# Antibody mutations against a biotin carboxyl carrier protein

The target is the biotin carboxyl carrier protein subunit of acetyl-CoA carboxylase from Bacteroidota.

Target sequence: MDQLIKAMGYADKKIQAFKELKAPMPGLILEIQVSEGQDIEEGDTLLILEAMKMENVIKAPGSGKVKRILLEKGAKVDKNEVIIEMA

Starting antibody Fv, numbered sequentially along each chain: VH: EVQLVESGGGLVQPGGSLRLSCAASGFTLSKYYMHWVRQAPGKGLEWVAKIDRGGTKTYYADSVKGRFTISADTSKNTAYLQMNSLRAEDTAVYYCSRYDPRKIPVGLDYWGQGTLVTVSS VL: DIQMTQSPSSLSASVGDRVTITCRASQDIDDDLAWYQQKPGKAPKLLIYSADNLASGVPSRFSGSRSGTDFTLTISSLQPEDFATYYCQQDNAGPPWTFGQGTKVEIK

The predicted pose of the binder on its target:
Amino acid sequence: MDQLIKAMGYADKKIQAFKELKAPMPGLILEIQVSEGQDIEEGDTLLILEAMKMENVIKAPGSGKVKRILLEKGAKVDKNEVIIEMA
Amino acid sequence: EVQLVESGGGLVQPGGSLRLSCAASGFTLSKYYMHWVRQAPGKGLEWVAKIDRGGTKTYYADSVKGRFTISADTSKNTAYLQMNSLRAEDTAVYYCSRYDPRKIPVGLDYWGQGTLVTVSS
Amino acid sequence: DIQMTQSPSSLSASVGDRVTITCRASQDIDDDLAWYQQKPGKAPKLLIYSADNLASGVPSRFSGSRSGTDFTLTISSLQPEDFATYYCQQDNAGPPWTFGQGTKVEIK
Repeated sequence: MDQLIKAMGYADKKIQAFKELKAPMPGLILEIQVSEGQDIEEGDTLLILEAMKMENVIKAPGSGKVKRILLEKGAKVDKNEVIIEMA
Repeated sequence: EVQLVESGGGLVQPGGSLRLSCAASGFTLSKYYMHWVRQAPGKGLEWVAKIDRGGTKTYYADSVKGRFTISADTSKNTAYLQMNSLRAEDTAVYYCSRYDPRKIPVGLDYWGQGTLVTVSS
Repeated sequence: DIQMTQSPSSLSASVGDRVTITCRASQDIDDDLAWYQQKPGKAPKLLIYSADNLASGVPSRFSGSRSGTDFTLTISSLQPEDFATYYCQQDNAGPPWTFGQGTKVEIK
């Protein structure tokens, strides 16, 4: 309940454009589910990252358009490494 | 020394096909995005197609979508542009170029010499 | 699609002149603009990337700047080898990554 209300209110009032999607931890990119130029909404799945032997679904924290995908499936990433740049 | 060499251009009838090659040397092609850009005689530059590293995502200008296919063969360090259902308006010099996605933004830093495609009945 | 409008379409100038070429984007593209030089019969050559960064090996008489959606390429003192056509290209927000229509610079 609180998560749904927060997401709705946040999206209505101010869309905080995130400019970069950074890896939250070291891991292996298993899948990139978006393409350059794609419009995305908060909660959309952007990629799947394998970390600590678990699949981590990385979702969009806001809406926007994908500008550039800097790393692809099979890339190893470090914490804070930029994976996707937003417009 | 970074080099890109296009080949495969020539004269073809409308509705025909050609396959362009872009042989890369001095760098590993699969670490870069590859682009095709064309220039009709006496005209400006037009972006045509892009392939990401690893070849899993491809992008096309609307004018060629469904007719052209960009691909890469990492074992030959070569990118390709398969051109089908060619039209007179596809007549141009075709350039390949590279883009380093890790050093953003850099632009298209190396270009081949181009290969001429002429589509004429 | 993002339209890139260059002006002027052509110009003539003397050696030593300051030359300015403008490229206007139809929407905000941040600093995601590059400038290319193309001499007759040759492939384009990267001059400026990210609006104002000089590419490797490019003479310092070339510079780029941005004001909002207006981008400017400046040649501070035109040289005979600067006879060419100049193109801008935006690489913002996915395909198509559009070029301006070009500006031909002729030396008097």

Nothing was tested in the laboratory, so all structures and effects on binding are model predictions.

## Light Asp91Pro

Light Asp91Pro, in CDR-L3, is inferior to the starting design by the score. Neither has a reliably placed interface, so contacts cannot explain the difference. The start remains the running best.

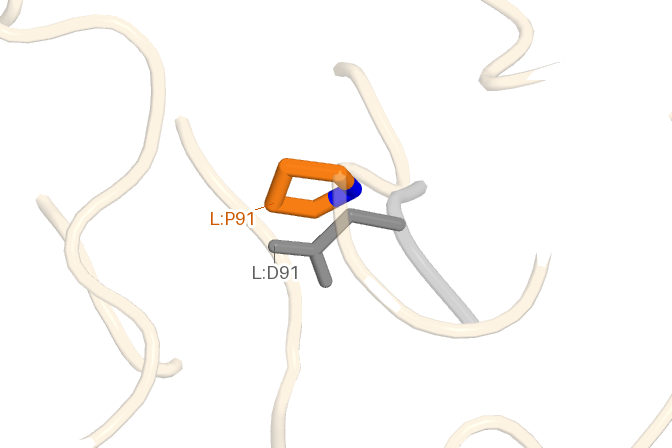
Light Asp91Pro, with the old binder laid onto the new pose (old side chain gray, new orange; target residues, blue in close-ups, are too distant to appear). Here and below, any dashes link polar atoms that lie close in one sampled model; the discussion ignores those that don't recur across predictions.

## Heavy Arg53Phe and Tyr99Phe

Heavy Arg53Phe with Tyr99Phe has a strongly positive predicted effect and becomes the running best. A defined pose emerges, with heavy Phe53 in CDR-H2 against target Leu70, Leu71 and Glu72, and heavy Phe99 in CDR-H3 against target Arg68. Covering the leucines with a hydrophobic ring plausibly helps, although the two mutations cannot be credited separately.

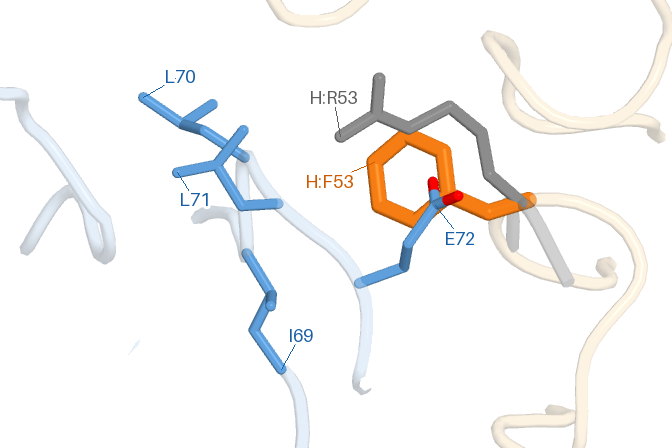
Heavy Arg53Phe with target Ile69, Leu70, Leu71 and Glu72.

## Heavy Arg102Gln and light Gly94Arg

The design with heavy Arg102Gln and light Gly94Arg is far inferior by the score and is dropped. Heavy Arg102 had lain against target Leu70 and formed a salt bridge with target Glu81, while light Gly94 grazed target Glu36 and Gly37. The pose becomes uncertain, perhaps through the lost charge or crowding where glycine stood.

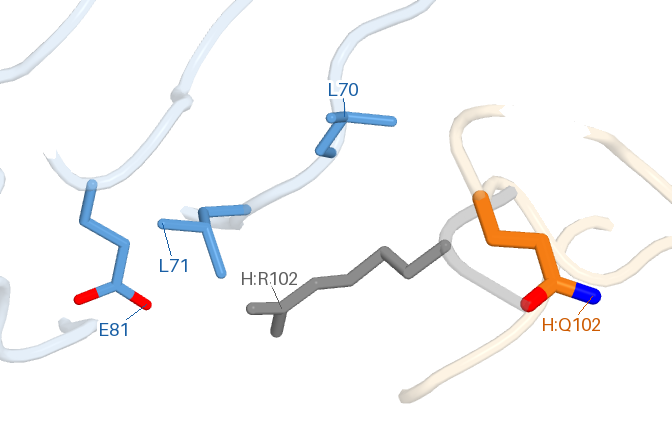
Heavy Arg102Gln with target Leu70, Leu71 and Glu81.

## Heavy Gly54Ala and light Asn92Tyr

For heavy Gly54Ala with light Asn92Tyr, the predicted effect is positive, and both carry forward. Heavy position 54 has no consistent target contact before or after. Light Tyr92 reaches target Ala87, whereas asparagine made no lasting contact. This added packing may explain the gain, though an indirect contribution from the alanine remains possible.

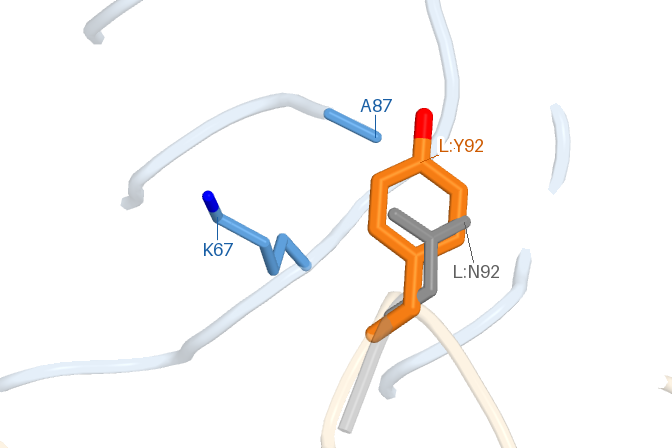
Light Asn92Tyr with target Lys67 and Ala87.

## Light Asp32Tyr

Light Asp32Tyr, in CDR-L1, has a negative predicted effect and is not kept. A salt bridge to target Lys67 gives way to packing against that lysine. Heavy Lys31 gains a bridge to target Glu72, and heavy Thr56 gains contacts with target Ile32 and Lys73, but these apparently do not make up for the lost charge pair.

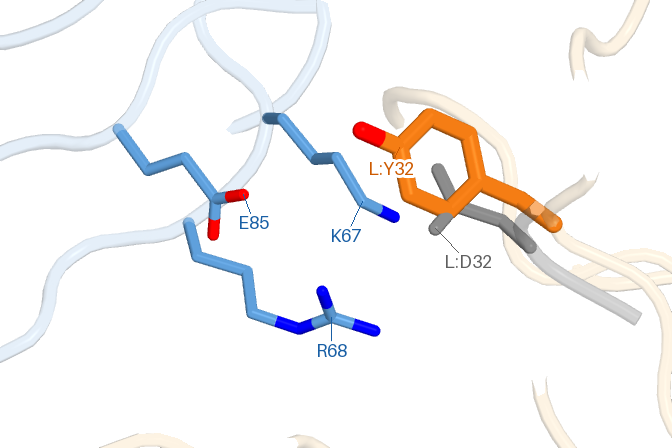
Light Asp32Tyr with target Lys67, Arg68 and Glu85.

## Heavy Tyr33Ser and Tyr59Asp

Combining heavy Tyr33Ser and Tyr59Asp gives a design far inferior by the score, and it is discarded. Both tyrosines had packed against and hydrogen-bonded to target Glu36; heavy Tyr33 also bonded to the target Ile69 backbone, and heavy Tyr59 touched target Ser35. No reliable pose remains. The shorter side chains probably cannot reach these partners, and aspartate may repel the glutamate.

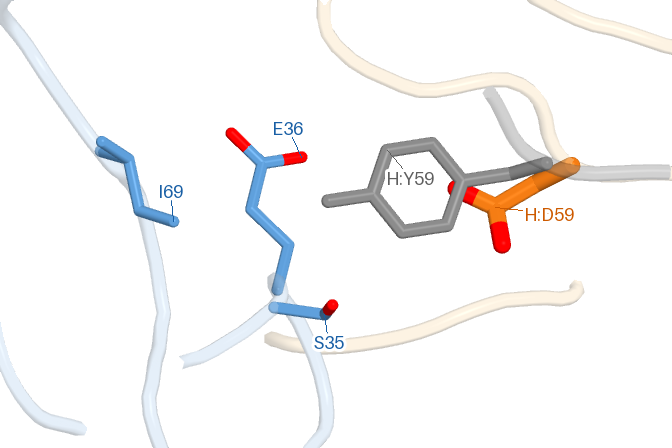
Heavy Tyr59Asp with target Ser35, Glu36 and Ile69.

## Heavy Tyr33Lys

Heavy Tyr33Lys, in CDR-H1, is superior by the score and becomes the running best. Lysine keeps the hydrogen bond to the target Ile69 backbone and replaces tyrosine's neutral contacts with target Glu36 with a salt bridge. Reach and positive charge thus seem more useful here than a ring. Heavy Lys31 also pairs with target Glu72, and heavy Thr56 bonds to the target Lys73 backbone.

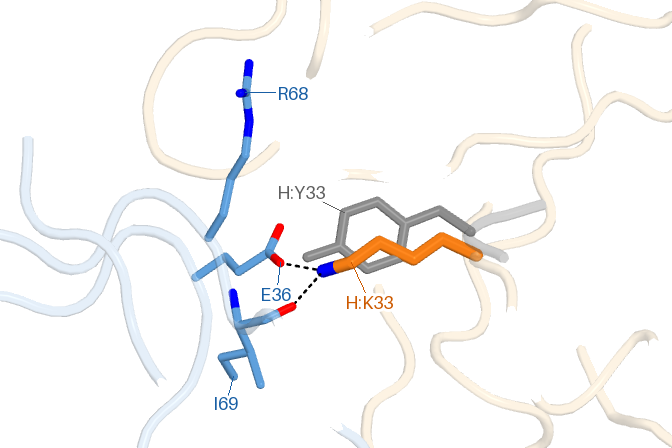
Heavy Tyr33Lys with target Glu36, Arg68 and Ile69.

## Heavy Lys33Arg and light Ala93Asp

The predicted effect of heavy Lys33Arg with light Ala93Asp is strongly negative, so neither is retained. The pose loses definition. Arginine keeps the charge but may fit poorly between target Glu36 and Ile69. Light Ala93 had nestled against target Lys65 and Lys67, where aspartate might disrupt packing despite its complementary charge. Either mutation could be responsible.

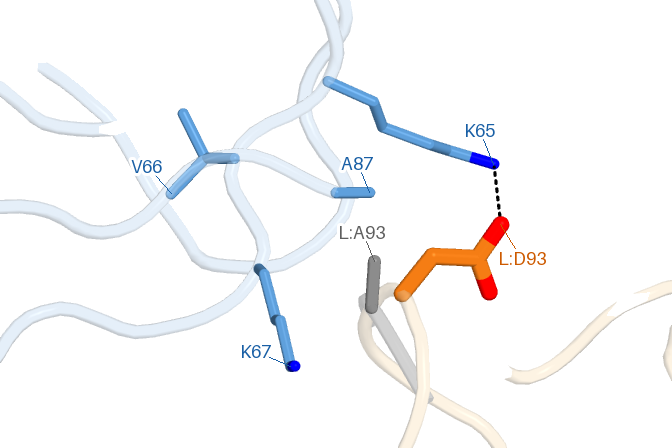
Light Ala93Asp with target Lys65, Val66, Lys67 and Ala87.

## Heavy Lys31Asn and Arg102Phe

Heavy Lys31Asn with Arg102Phe is inferior by the score, leaving the running best unchanged. Asparagine gives up the salt bridge to target Glu72. Phenylalanine only brushes target Leu70 and Leu71, which the long, flexible arginine had packed against, suggesting that hydrophobicity alone is insufficient. The heavy Thr56 bond to target Lys73 and a light Asp30 bridge to target Lys67 also disappear.

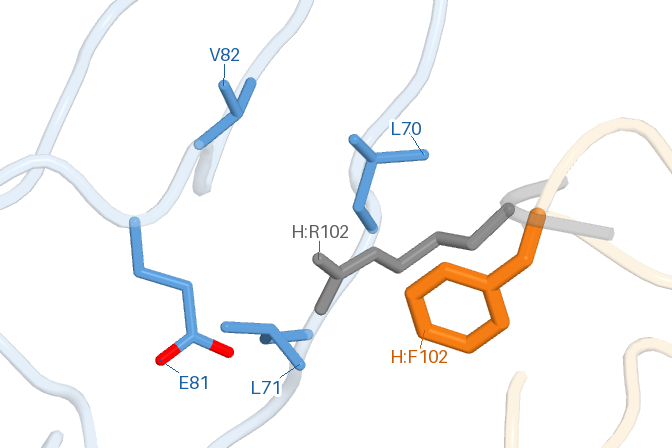
Heavy Arg102Phe with target Leu70, Leu71, Glu81 and Val82.

## Heavy Lys50His and Lys57Thr

Heavy Lys50His and Lys57Thr, both in CDR-H2, have a large negative predicted effect together and are set aside. At heavy position 50, a salt bridge to target Glu36 becomes a hydrogen bond. Heavy Lys57 had bonded to the backbone of target Ile32 and Val34 and packed on target Ile32 and Ile69; threonine holds none of these, probably being too short. Light Pro95 gains packing on target Glu36, but the peripheral links from heavy Lys31, heavy Thr56 and light Asp30 are lost.

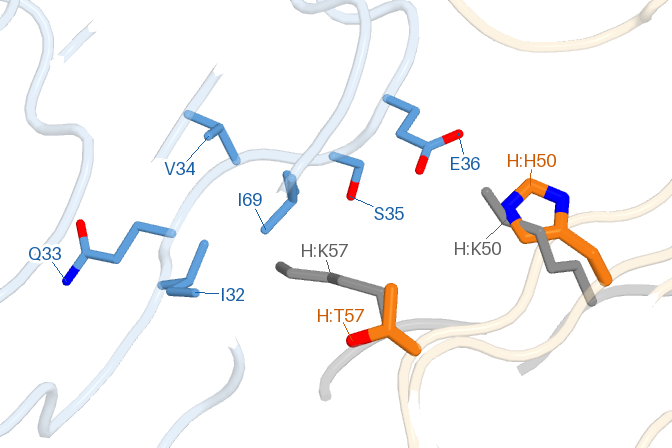
Heavy Lys50His and Lys57Thr with target Ile32, Val34, Glu36 and Ile69.

## Heavy Asp52Tyr and light Asp32Asn

By the score, heavy Asp52Tyr with light Asp32Asn is far inferior, and the running best stands. Tyrosine removes a like charge near target Glu36, hydrogen-bonds to it and packs against it and target Ile69. Asparagine, however, trades salt bridges with target Lys67 and Arg68 for a hydrogen bond to Lys67, and the same peripheral links vanish. Losing the light-chain charge is a plausible cause, as with Asp32Tyr, though the tyrosine's bulk may contribute.

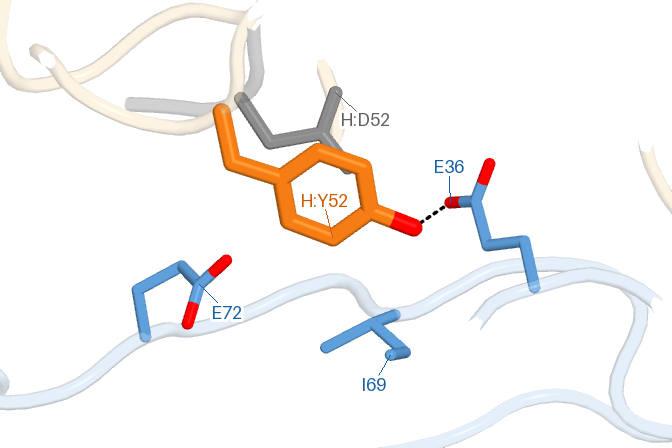
Heavy Asp52Tyr with target Glu36, Ile69 and Glu72.

## Heavy Phe53Asn

With heavy Phe53Asn, the predicted effect is negative, and phenylalanine stays. The ring had covered target Ile69 through Glu72, whereas the new residue engages only Glu72, through packing and a backbone hydrogen bond. That glutamate now pairs with heavy Lys33 instead of Lys31 and lies near the like-charged heavy Asp52. Polar contacts seem an incomplete substitute for the ring's coverage.

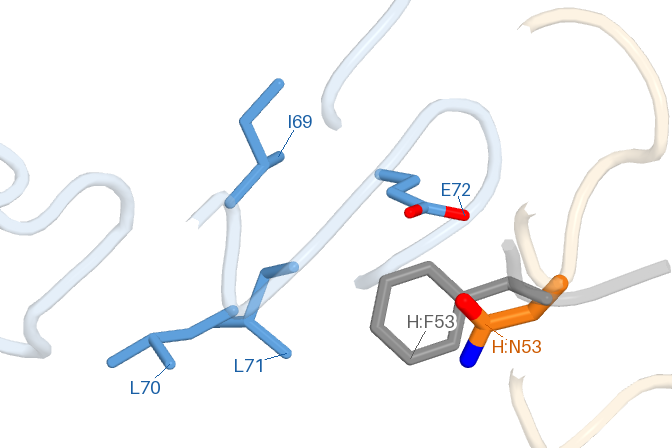
Heavy Phe53Asn with target Ile69, Leu70, Leu71 and Glu72.

## Heavy Lys57Asn and Tyr59Ser

The pairing of heavy Lys57Asn and Tyr59Ser is far inferior by the score and goes no further. Asparagine loses the backbone bonds to target Ile32 and Val34 and merely skims target Ile69. Serine gives up tyrosine's packing on target Ser35 and Glu36 and its bond to the Glu36 backbone. The peripheral links also break. Length appears to matter along this stretch.

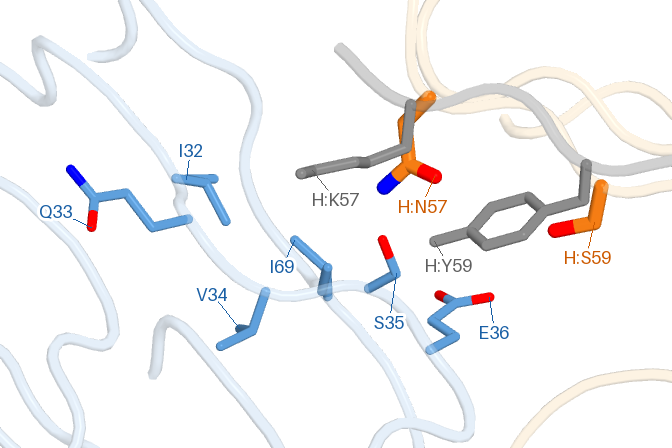
Heavy Lys57Asn and Tyr59Ser with target Ile32, Val34, Ser35, Glu36 and Ile69.

## Light Pro95Trp

Light Pro95Trp has a strongly negative predicted effect and is not adopted. Proline had only slight contact with target Glu36, while tryptophan packs against it and bonds to its backbone. Yet heavy Lys31, heavy Thr56 and light Asp30 lose their links. The large ring may displace the target or reshape CDR-L3, outweighing the local gain.

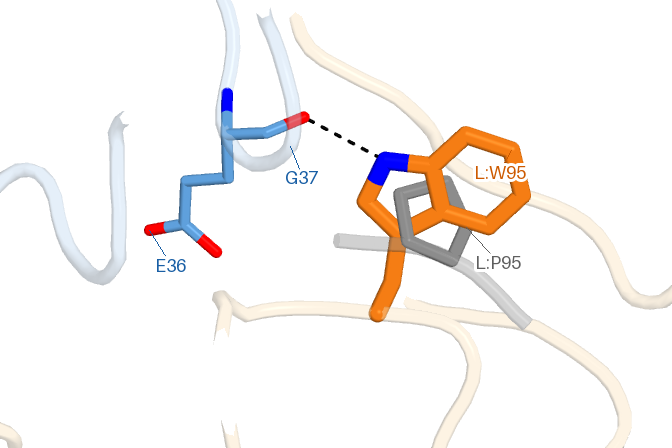
Light Pro95Trp with target Glu36 and Gly37.

## Heavy Phe53Leu

Heavy Phe53Leu proves far inferior by the score and is not carried forward. Although hydrophobic, leucine keeps no steady contact with target Ile69 through Glu72. As with asparagine, heavy Asp52 approaches target Glu72, and heavy Lys31 and Thr56 lose their links. Leucine may fare worse than asparagine because it offers neither a broad ring nor a compensating hydrogen bond.

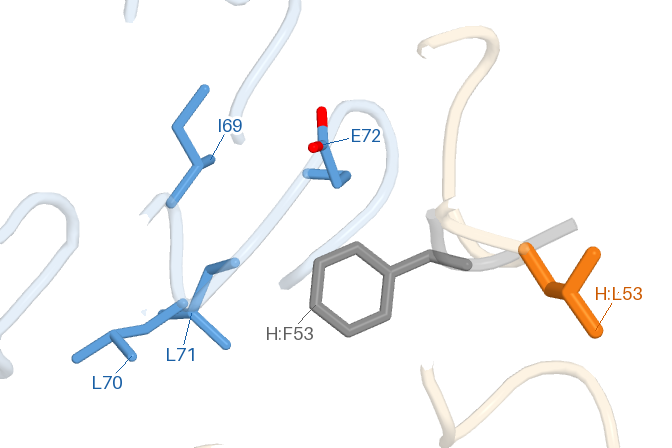
Heavy Phe53Leu with target Ile69, Leu70, Leu71 and Glu72.

## The best design and what the target favors

The best design carries heavy Tyr33Lys, Arg53Phe, Gly54Ala and Tyr99Phe with light Asn92Tyr. It is far superior to the start by the score, and its interface is confidently predicted.

Final sequence: VH: EVQLVESGGGLVQPGGSLRLSCAASGFTLSKYKMHWVRQAPGKGLEWVAKIDFAGTKTYYADSVKGRFTISADTSKNTAYLQMNSLRAEDTAVYYCSRFDPRKIPVGLDYWGQGTLVTVSS VL: DIQMTQSPSSLSASVGDRVTITCRASQDIDDDLAWYQQKPGKAPKLLIYSADNLASGVPSRFSGSRSGTDFTLTISSLQPEDFATYYCQQDYAGPPWTFGQGTKVEIK

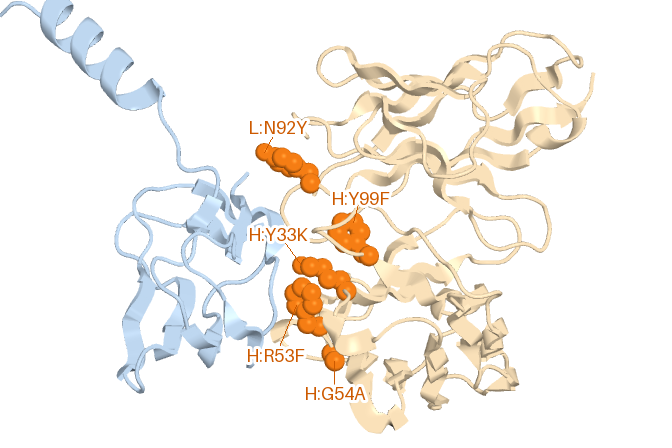
The final complex, with the target pale blue, the binder pale orange and side chains that differ from the start as orange spheres.

The predictions favor matched charges: lysines at heavy 33 and 50 for target Glu36, lysine at heavy 31 for target Glu72, and aspartates at light 30, 32 and 91 for target Lys67 and Arg68. Target Ile69 through Glu72 is best served by phenylalanine at heavy 53, with heavy Pro101 and Arg102 adding packing on the leucines. Heavy Lys57 and Tyr59 supply the length and hydrogen-bond donors to reach the backbone of target Ile32, Val34 and Glu36. Light Tyr92 covers target Ala87, and the small light Ala93 fits against target Lys65 and Lys67.

The predictions disfavor neutralizing light Asp32, replacing the ring at heavy 53 and putting tryptophan at light 95. Shortening heavy 57 or 59 also looks costly, though that evidence comes from paired mutations. A new local contact is not expected to help when established links elsewhere are lost with it.